# Designing a Binder Surface for a DUF2258 Domain-Containing Protein

The target is a DUF2258 domain-containing protein from the TACK group of archaea; the sequence shown may be one domain of it.

Target sequence: MPTLNTGLTISGGYSDKVRKTLFAQLAGSVKSGSLDSKEVARAVAELNQTLYKILVEKLKTGKGDVVRIRIDYDASEGNVKWLWKTLKIEFFKRTPDEEIGRTVDEALAELGKI

Starting binder sequence: GEKLEFIEIPGVEPKKWYGLFVLVVDANYRDEKGDLNWAFIYLDEKEKKVLSVTLMDKDTGEERDVDNFDYDEVMANVEEAQQ

Computed backbone of the complex, before any changes:
Amino acid sequence: MPTLNTGLTISGGYSDKVRKTLFAQLAGSVKSGSLDSKEVARAVAELNQTLYKILVEKLKTGKGDVVRIRIDYDASEGNVKWLWKTLKIEFFKRTPDEEIGRTVDEALAELGKI
Amino acid sequence: GEKLEFIEIPGVEPKKWYGLFVLVVDANYRDEKGDLNWAFIYLDEKEKKVLSVTLMDKDTGEERDVDNFDYDEVMANVEEAQQ
């Protein structure tokens, strides 16, 4: 059972990571003729459109947040079937820069660096 | 190889990208070395610009960004593939 796994990626680049990962994973199947490259492109578009609704519209991820996307698929019958119930998303929200900056300044002052 | 060429275009996907509308072209592309690549081409149709191109070698999976693709040439191939 193959799995598409983006690893940790910037949310603004999720669709590029999905595209590259699936084309790389299925390159051998396309070369052997068991899978049409048009079907790979179709499957990428389907997943990325679904992920847009989830990541951007529902979860409202910021462009600089971090996500990891995992989903199993079946490519054994000349098409790519996403196993939607296996879709797992990890979402890591960025701490605001102002909050981080204050903490950094406080620590540096406490340590006598400023 | 001897000639840069688009071999086929498996996919053309319009999408929204954080306030930008782009066209994403998935291409099977032969480069100057004669190697077969996937080319993932991001276009701004409104401004008629190539935003980025990533080539991925079909045998090794090696990726590189390139900046030598021409918008009009890419779109001519897209239009031909859609017929």

Structures and effects on binding alike are computed by a prediction model that judges the interface, not measured.

## Around Arg19, Lys20 and Phe23

The first step makes two replacements in the binder, Asp26→Gln/Thr54→Gln. Together they are computed to be unfavorable, and the starting design remains the parent. In the parent, Asp26 on strand 2 forms a salt bridge with the target's Arg19 and packs against Phe23, while Thr54 on strand 4 rests on Lys20. The variant's placement is too uncertain for its new contacts to be read. Glutamine carries no charge, so a weakened pairing with Arg19 may contribute, but the step does not separate the two replacements.

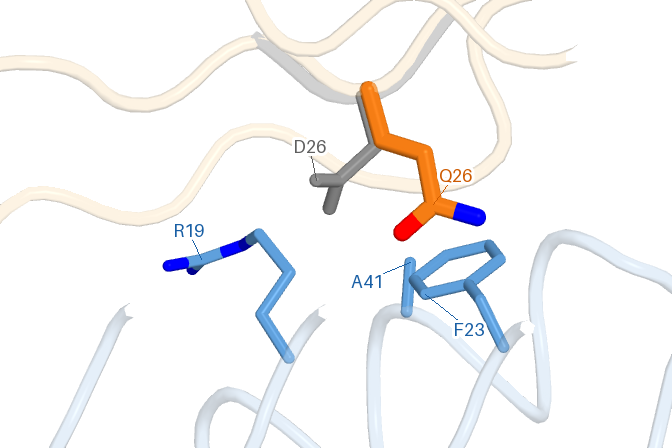
Asp26→Gln near the target's Arg19, Phe23 and Ala41, with the old side chain gray, the new one orange and the target's residues blue; the variant is laid onto the earlier design's pose. Only one of the repeated predictions is pictured each time, with dashes for its possible hydrogen bonds; some don't hold up in repeat predictions, and the text doesn't count them.

Next comes Lys15→Arg/Phe40→Met, and the modelled interaction gets weaker. The pair is not carried forward. Lys15, on strand 1 of the binder, hydrogen-bonds to the target's Ser15 but sits close to Arg19, a residue of like charge. Phe40, on strand 3, packs across Arg19, Lys20 and Phe23. Arginine keeps the positive charge beside Arg19 and methionine gives up an aromatic ring, so either change could plausibly cost something. The variant's own contacts cannot be read reliably, and the blame cannot be divided.

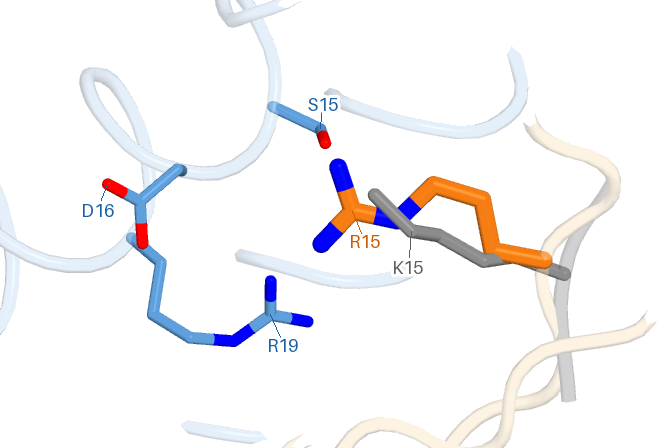
Lys15→Arg near the target's Ser15, Asp16 and Arg19, with the variant laid onto the earlier design's pose.

## The start of strand 1

Val12→Ala trims a side chain on strand 1 of the binder. This replacement is disfavored by the calculation, so Val12 stays. Val12 has no steady contact with the target in the parent, and the variant's pose is unclear. The contacts therefore do not explain the result.

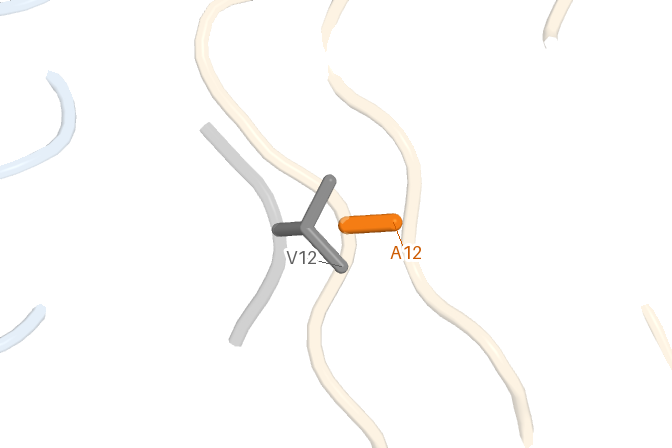
Val12→Ala on the binder, where no target residue is close enough to be drawn.

Two positions earlier on the same strand, the replacement is Pro10→Leu. Predicted affinity rises by a large margin, and Leu10 enters the parent. Both side chains pack against the target's Ser37 and Lys38, so the contacts at position 10 explain little by themselves. Elsewhere, the binder's Glu8 exchanges a hydrogen bond to Ser37 for a salt bridge with Lys38, Asp26 gains packing on Ala41, and Trp38 gains packing on Ala27. One possible reason is that leucine suits a strand better than proline, whose backbone nitrogen has no hydrogen to share.

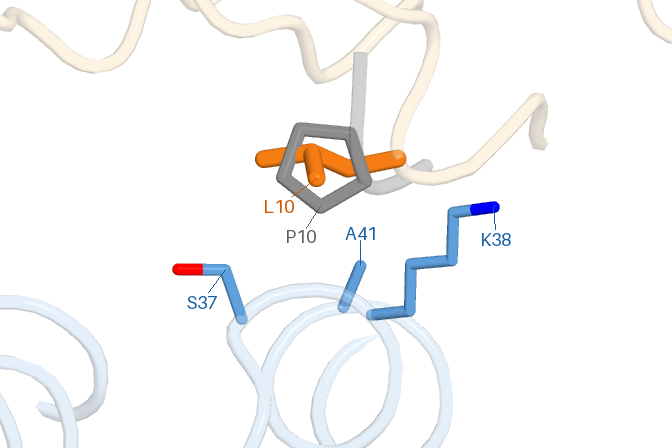
Pro10→Leu near the target's Ser37, Lys38 and Ala41.

## Strands 4 and 5 near Lys20

Met56→Glu places a charged side chain on strand 4 of the binder. It is predicted to be very harmful, and Met56 is kept. The methionine packs against the target's Lys20, Phe23 and Ala24; the glutamate keeps only slight contact with all three. The likely reason is that a negative charge is poorly suited to the nonpolar surface of Phe23 and Ala24, even with Lys20 nearby.

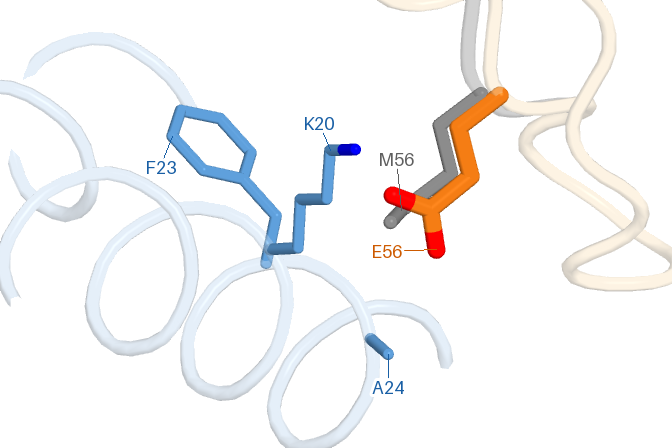
Met56→Glu near the target's Lys20, Phe23 and Ala24.

On strand 5, Glu63→Gln removes a charge while keeping a similar size. The modelled interaction gets weaker, and the parent is unchanged. Glu63 both packs on the target's Lys20 and forms a salt bridge with it; Gln63 keeps only the packing. The binder's Thr54 gains a hydrogen bond to Lys20, while Lys16 loses its packing on Tyr52. Loss of the opposite charge facing Lys20 probably accounts for part of the decline.

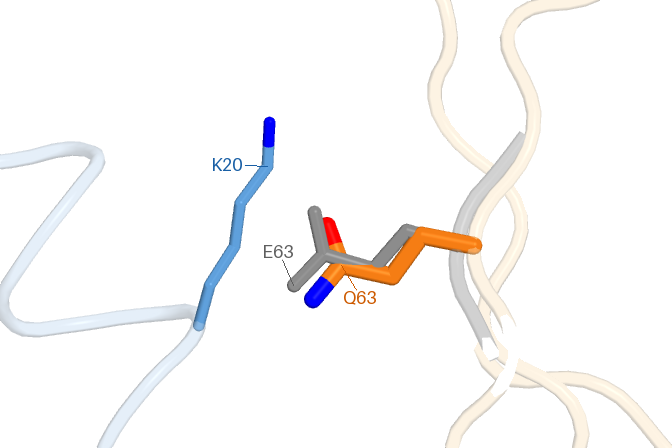
Glu63→Gln near the target's Lys20.

The same position is then given a rigid residue, Glu63→Pro. Predicted affinity falls sharply, and Glu63 remains. The binder now adopts a different pose, in which Pro63 packs on the target's Asn5 instead of meeting Lys20. Proline cannot supply the negative charge that pairs with Lys20, which may matter here, but the changed pose prevents a simple contact-by-contact explanation.

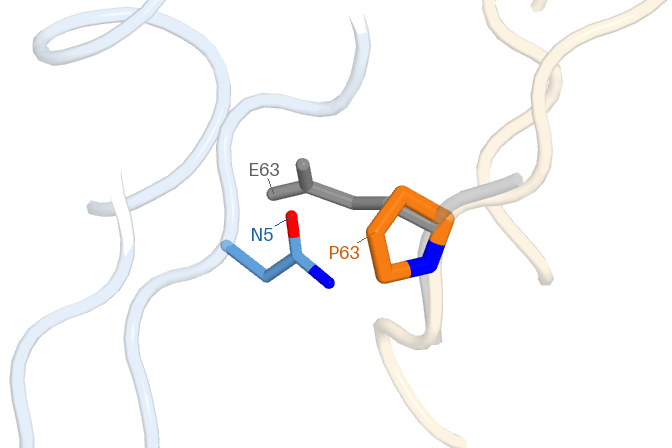
Glu63→Pro near the target's Asn5, with the old binder laid onto the new pose.

## Back to Arg19, then along strand 1

Val24→Tyr/Phe40→Gln changes two neighboring parts of the binder's surface. The calculation strongly disfavors the pair, and neither replacement is kept. In the parent, Val24 on strand 2 packs on the target's Arg19, and Phe40 again covers Arg19, Lys20 and Phe23. The variant's contacts are not predicted clearly. Replacing an aromatic ring with a polar side chain next to Phe23 may be costly, but the larger residue at position 24 could also be responsible.

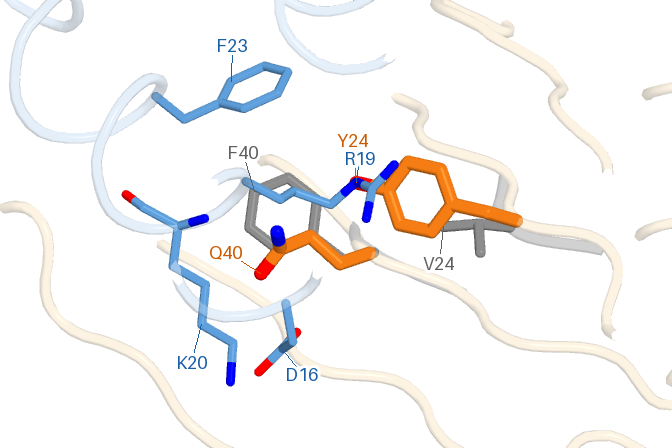
Val24→Tyr/Phe40→Gln near the target's Asp16, Arg19, Lys20 and Phe23, with the variant laid onto the earlier design's pose.

Trp17→Asn replaces a large aromatic residue on strand 1. It is computed to be unfavorable, so Trp17 stays. Both side chains hydrogen-bond to the backbone of the target's Gly12, but only tryptophan also packs on that residue. The binder's Tyr18 gains packing on Ser11 and a hydrogen bond to its backbone, whereas Trp38 loses packing on Ser37. The smaller surface of asparagine is a likely reason the retained hydrogen bond is not enough.

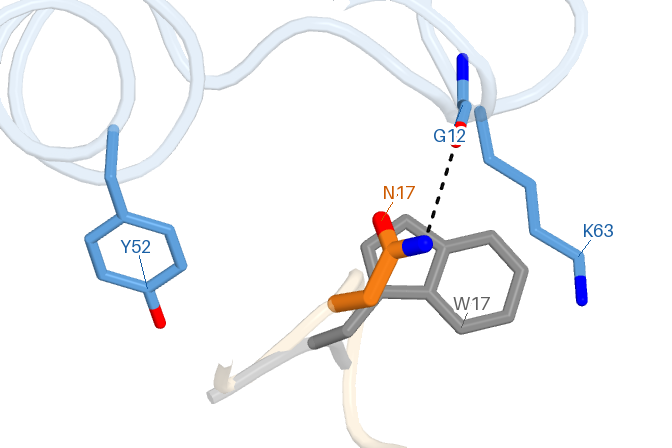
Trp17→Asn near the target's Gly12, Tyr52 and Lys63.

Glu13→His, also on strand 1, is predicted to be very harmful. The parent keeps Glu13. That residue forms a salt bridge with the target's Arg19 and packs on Ala45; His13 retains the packing alone. Since histidine cannot offer a negative charge to Arg19, the lost ionic pairing is the most direct explanation.

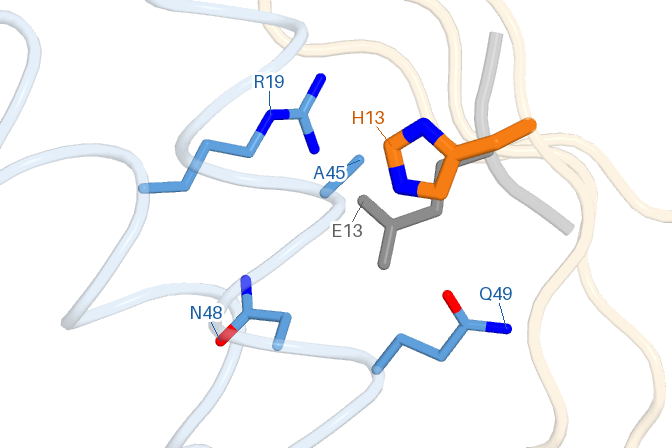
Glu13→His near the target's Arg19, Ala45, Asn48 and Gln49.

## The end of strand 5

Asn28→Thr/Gly61→Leu joins a replacement on strand 2 with one on strand 5. The pair is favored by the calculation, and both residues enter the parent. Neither Asn28 nor Thr28 touches the target steadily. Gly61 makes no steady contact either, but Leu61 packs on the target's Ala24. That added nonpolar contact is a plausible source of the gain, although the two replacements are not tested apart.

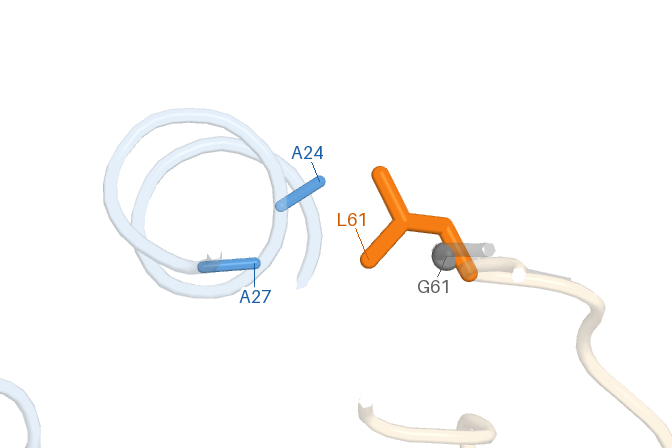
Gly61→Leu near the target's Ala24 and Ala27.

Leu61→Tyr then tests a larger side chain in the same place. Predicted affinity falls, and Leu61 is retained. Tyr61 packs on the target's Ala27 instead of Ala24, while the binder's Trp17 loses packing on Gly12 and Trp38 loses packing on Ser37. Tyrosine's greater bulk may fit less well here than leucine.

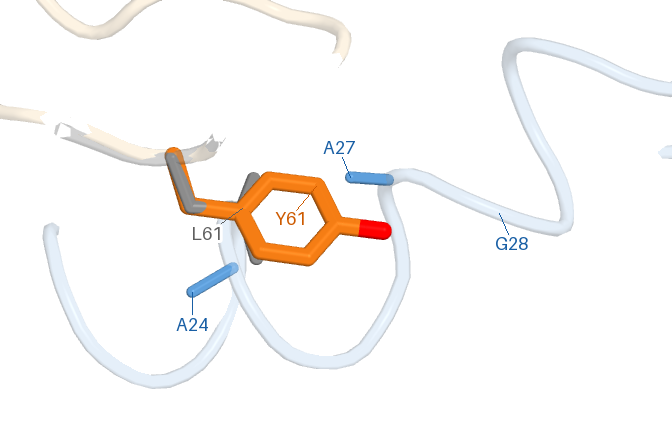
Leu61→Tyr near the target's Ala24, Ala27 and Gly28.

## The first loop and its neighboring strand

Lys16→Arg/Tyr18→Trp alters the end of strand 1 and the loop that follows. The pair is predicted to be harmless, with essentially no change in binding, and it is not carried forward. Lys16 makes only slight contact with the target's Tyr52, whereas Arg16 packs on it. Tyr18 packs on Gly62 and Lys63, whereas Trp18 keeps only Lys63. Both replacements preserve the general character of the side chain, one positive and one aromatic, which may be why little changes overall.

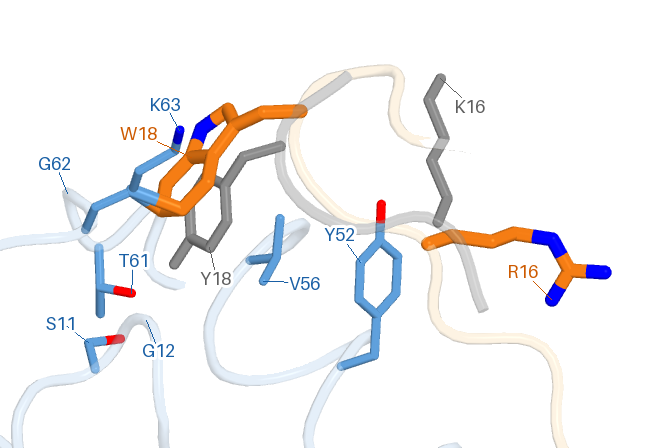
Lys16→Arg/Tyr18→Trp near the target's Ser11, Gly12, Tyr52, Val56, Thr61, Gly62 and Lys63.

Lys15→Glu reverses the charge at a position seen earlier. The modelled interaction gets stronger, and Glu15 joins the parent. The hydrogen bond to the target's Ser15 survives, and a salt bridge with Arg19 appears. Glu13 gains a hydrogen bond to Gln49, Tyr18 packs on Ser11, and Trp17 trades its contacts with Gly12 for a hydrogen bond to Ser15. Glu63, however, loses its salt bridge with Lys20. Replacing like charge with opposite charge beside Arg19 is the likeliest benefit.

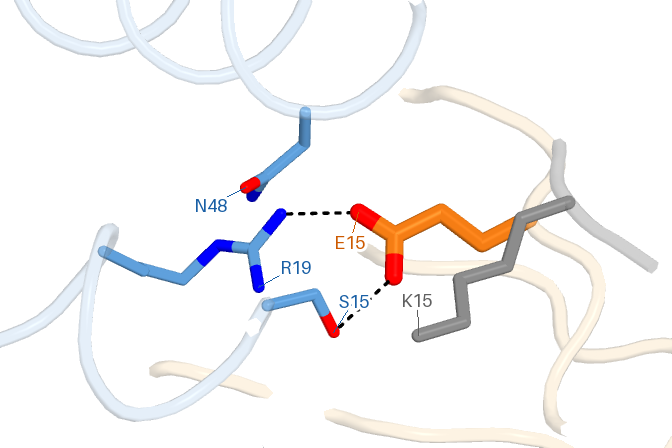
Lys15→Glu near the target's Ser15, Arg19 and Asn48.

## The edge from Lys31 to Lys38

Glu8→Ala/Asp59→Pro removes two negative charges from the binder. Together they are computed to be highly unfavorable, and the parent keeps both acids. Glu8, on strand 1, makes only slight contact with the target's Lys38, while Asp59, in a loop, forms a salt bridge with Lys31. The variant's contacts are unclear. Loss of the Asp59 pairing may matter, but the step cannot isolate it.

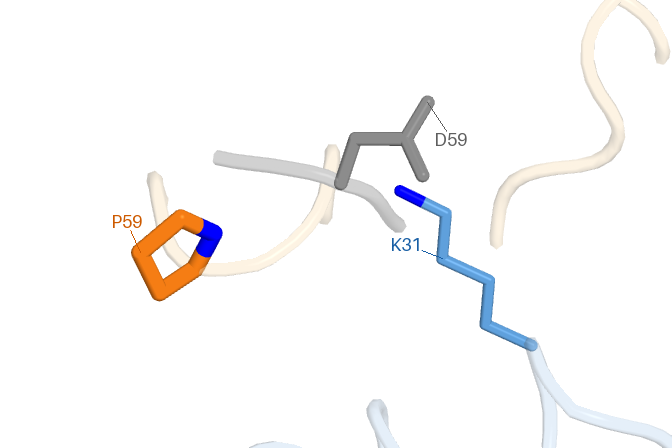
Asp59→Pro near the target's Lys31, with the variant laid onto the earlier design's pose.

Leu10→Tyr returns to the start of strand 1. This replacement is disfavored by the calculation, so Leu10 stays. Tyr10 still packs on the target's Ser37 and Lys38 and adds Phe23 and Ala41. Tyr18 also gains a hydrogen bond to Ser11, and Leu61 gains packing on Ala27. Against this, Glu13 loses its hydrogen bond to Gln49 and Trp38 its packing on Ser37. The larger ring may disturb its surroundings, but the contacts do not settle why the balance is negative.

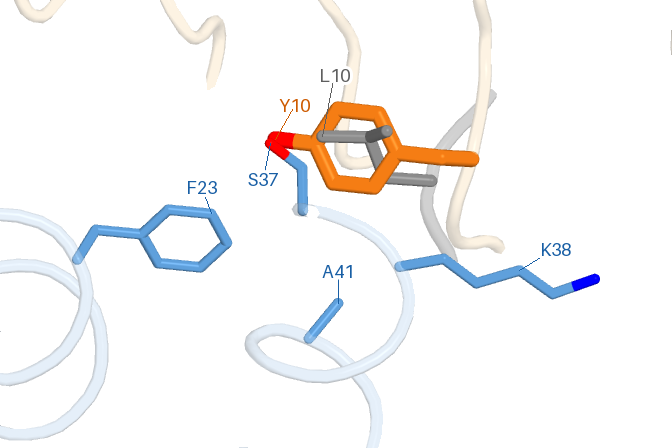
Leu10→Tyr near the target's Phe23, Ser37, Lys38 and Ala41.

## The resulting design

The best design carries Pro10→Leu, Lys15→Glu, Asn28→Thr and Gly61→Leu. Its predicted affinity is far higher than that of the starting binder.

Final binder sequence: GEKLEFIEILGVEPEKWYGLFVLVVDATYRDEKGDLNWAFIYLDEKEKKVLSVTLMDKDTLEERDVDNFDYDEVMANVEEAQQ

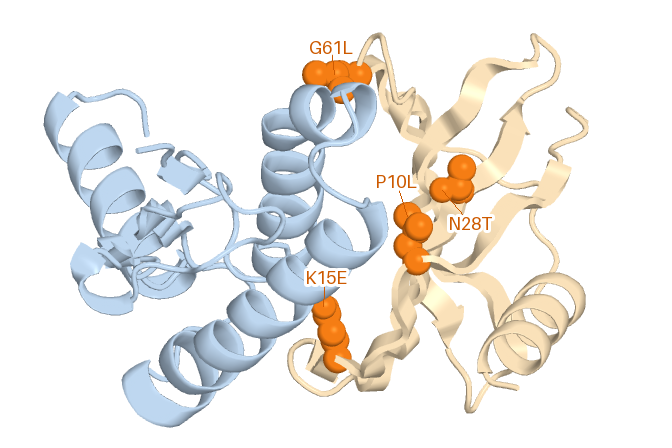
The whole final complex, with the target pale blue, the binder pale orange and the side chains that differ from the start shown as orange spheres.

## What this target wants from a binder

The predictions favor a binder that sets acidic side chains against the target's basic residues and nonpolar ones against its helices. Near Arg19, glutamate is favored over lysine at position 15 and over histidine at position 13. Asp26 also pairs with Arg19, and Asp59 with Lys31; keeping both is prudent, though each was tested only alongside another replacement. At position 63, glutamate is preferred to glutamine or proline, yet its salt bridge with Lys20 is absent from the best design, so that pairing is not indispensable.

For the nonpolar surface, the predictions favor leucine at position 10 over both proline and tyrosine, and methionine at position 56 over glutamate. Leucine at position 61 is preferred to tyrosine; its advantage over glycine is likely but was not isolated. Trp17 is better kept than exchanged for asparagine. Phe40 appears valuable against Arg19, Lys20 and Phe23, since both pairs that remove it do worse, but neither tests it alone. Positions 16 and 18 appear to tolerate a joint exchange that preserves positive charge and aromaticity.

The main things to avoid are positive charge beside Arg19, acidic side chains against Phe23 and Ala24, and the assumption that a larger residue is better because it touches more. Val12 adds a final caution: a residue without steady target contact can still matter to the prediction.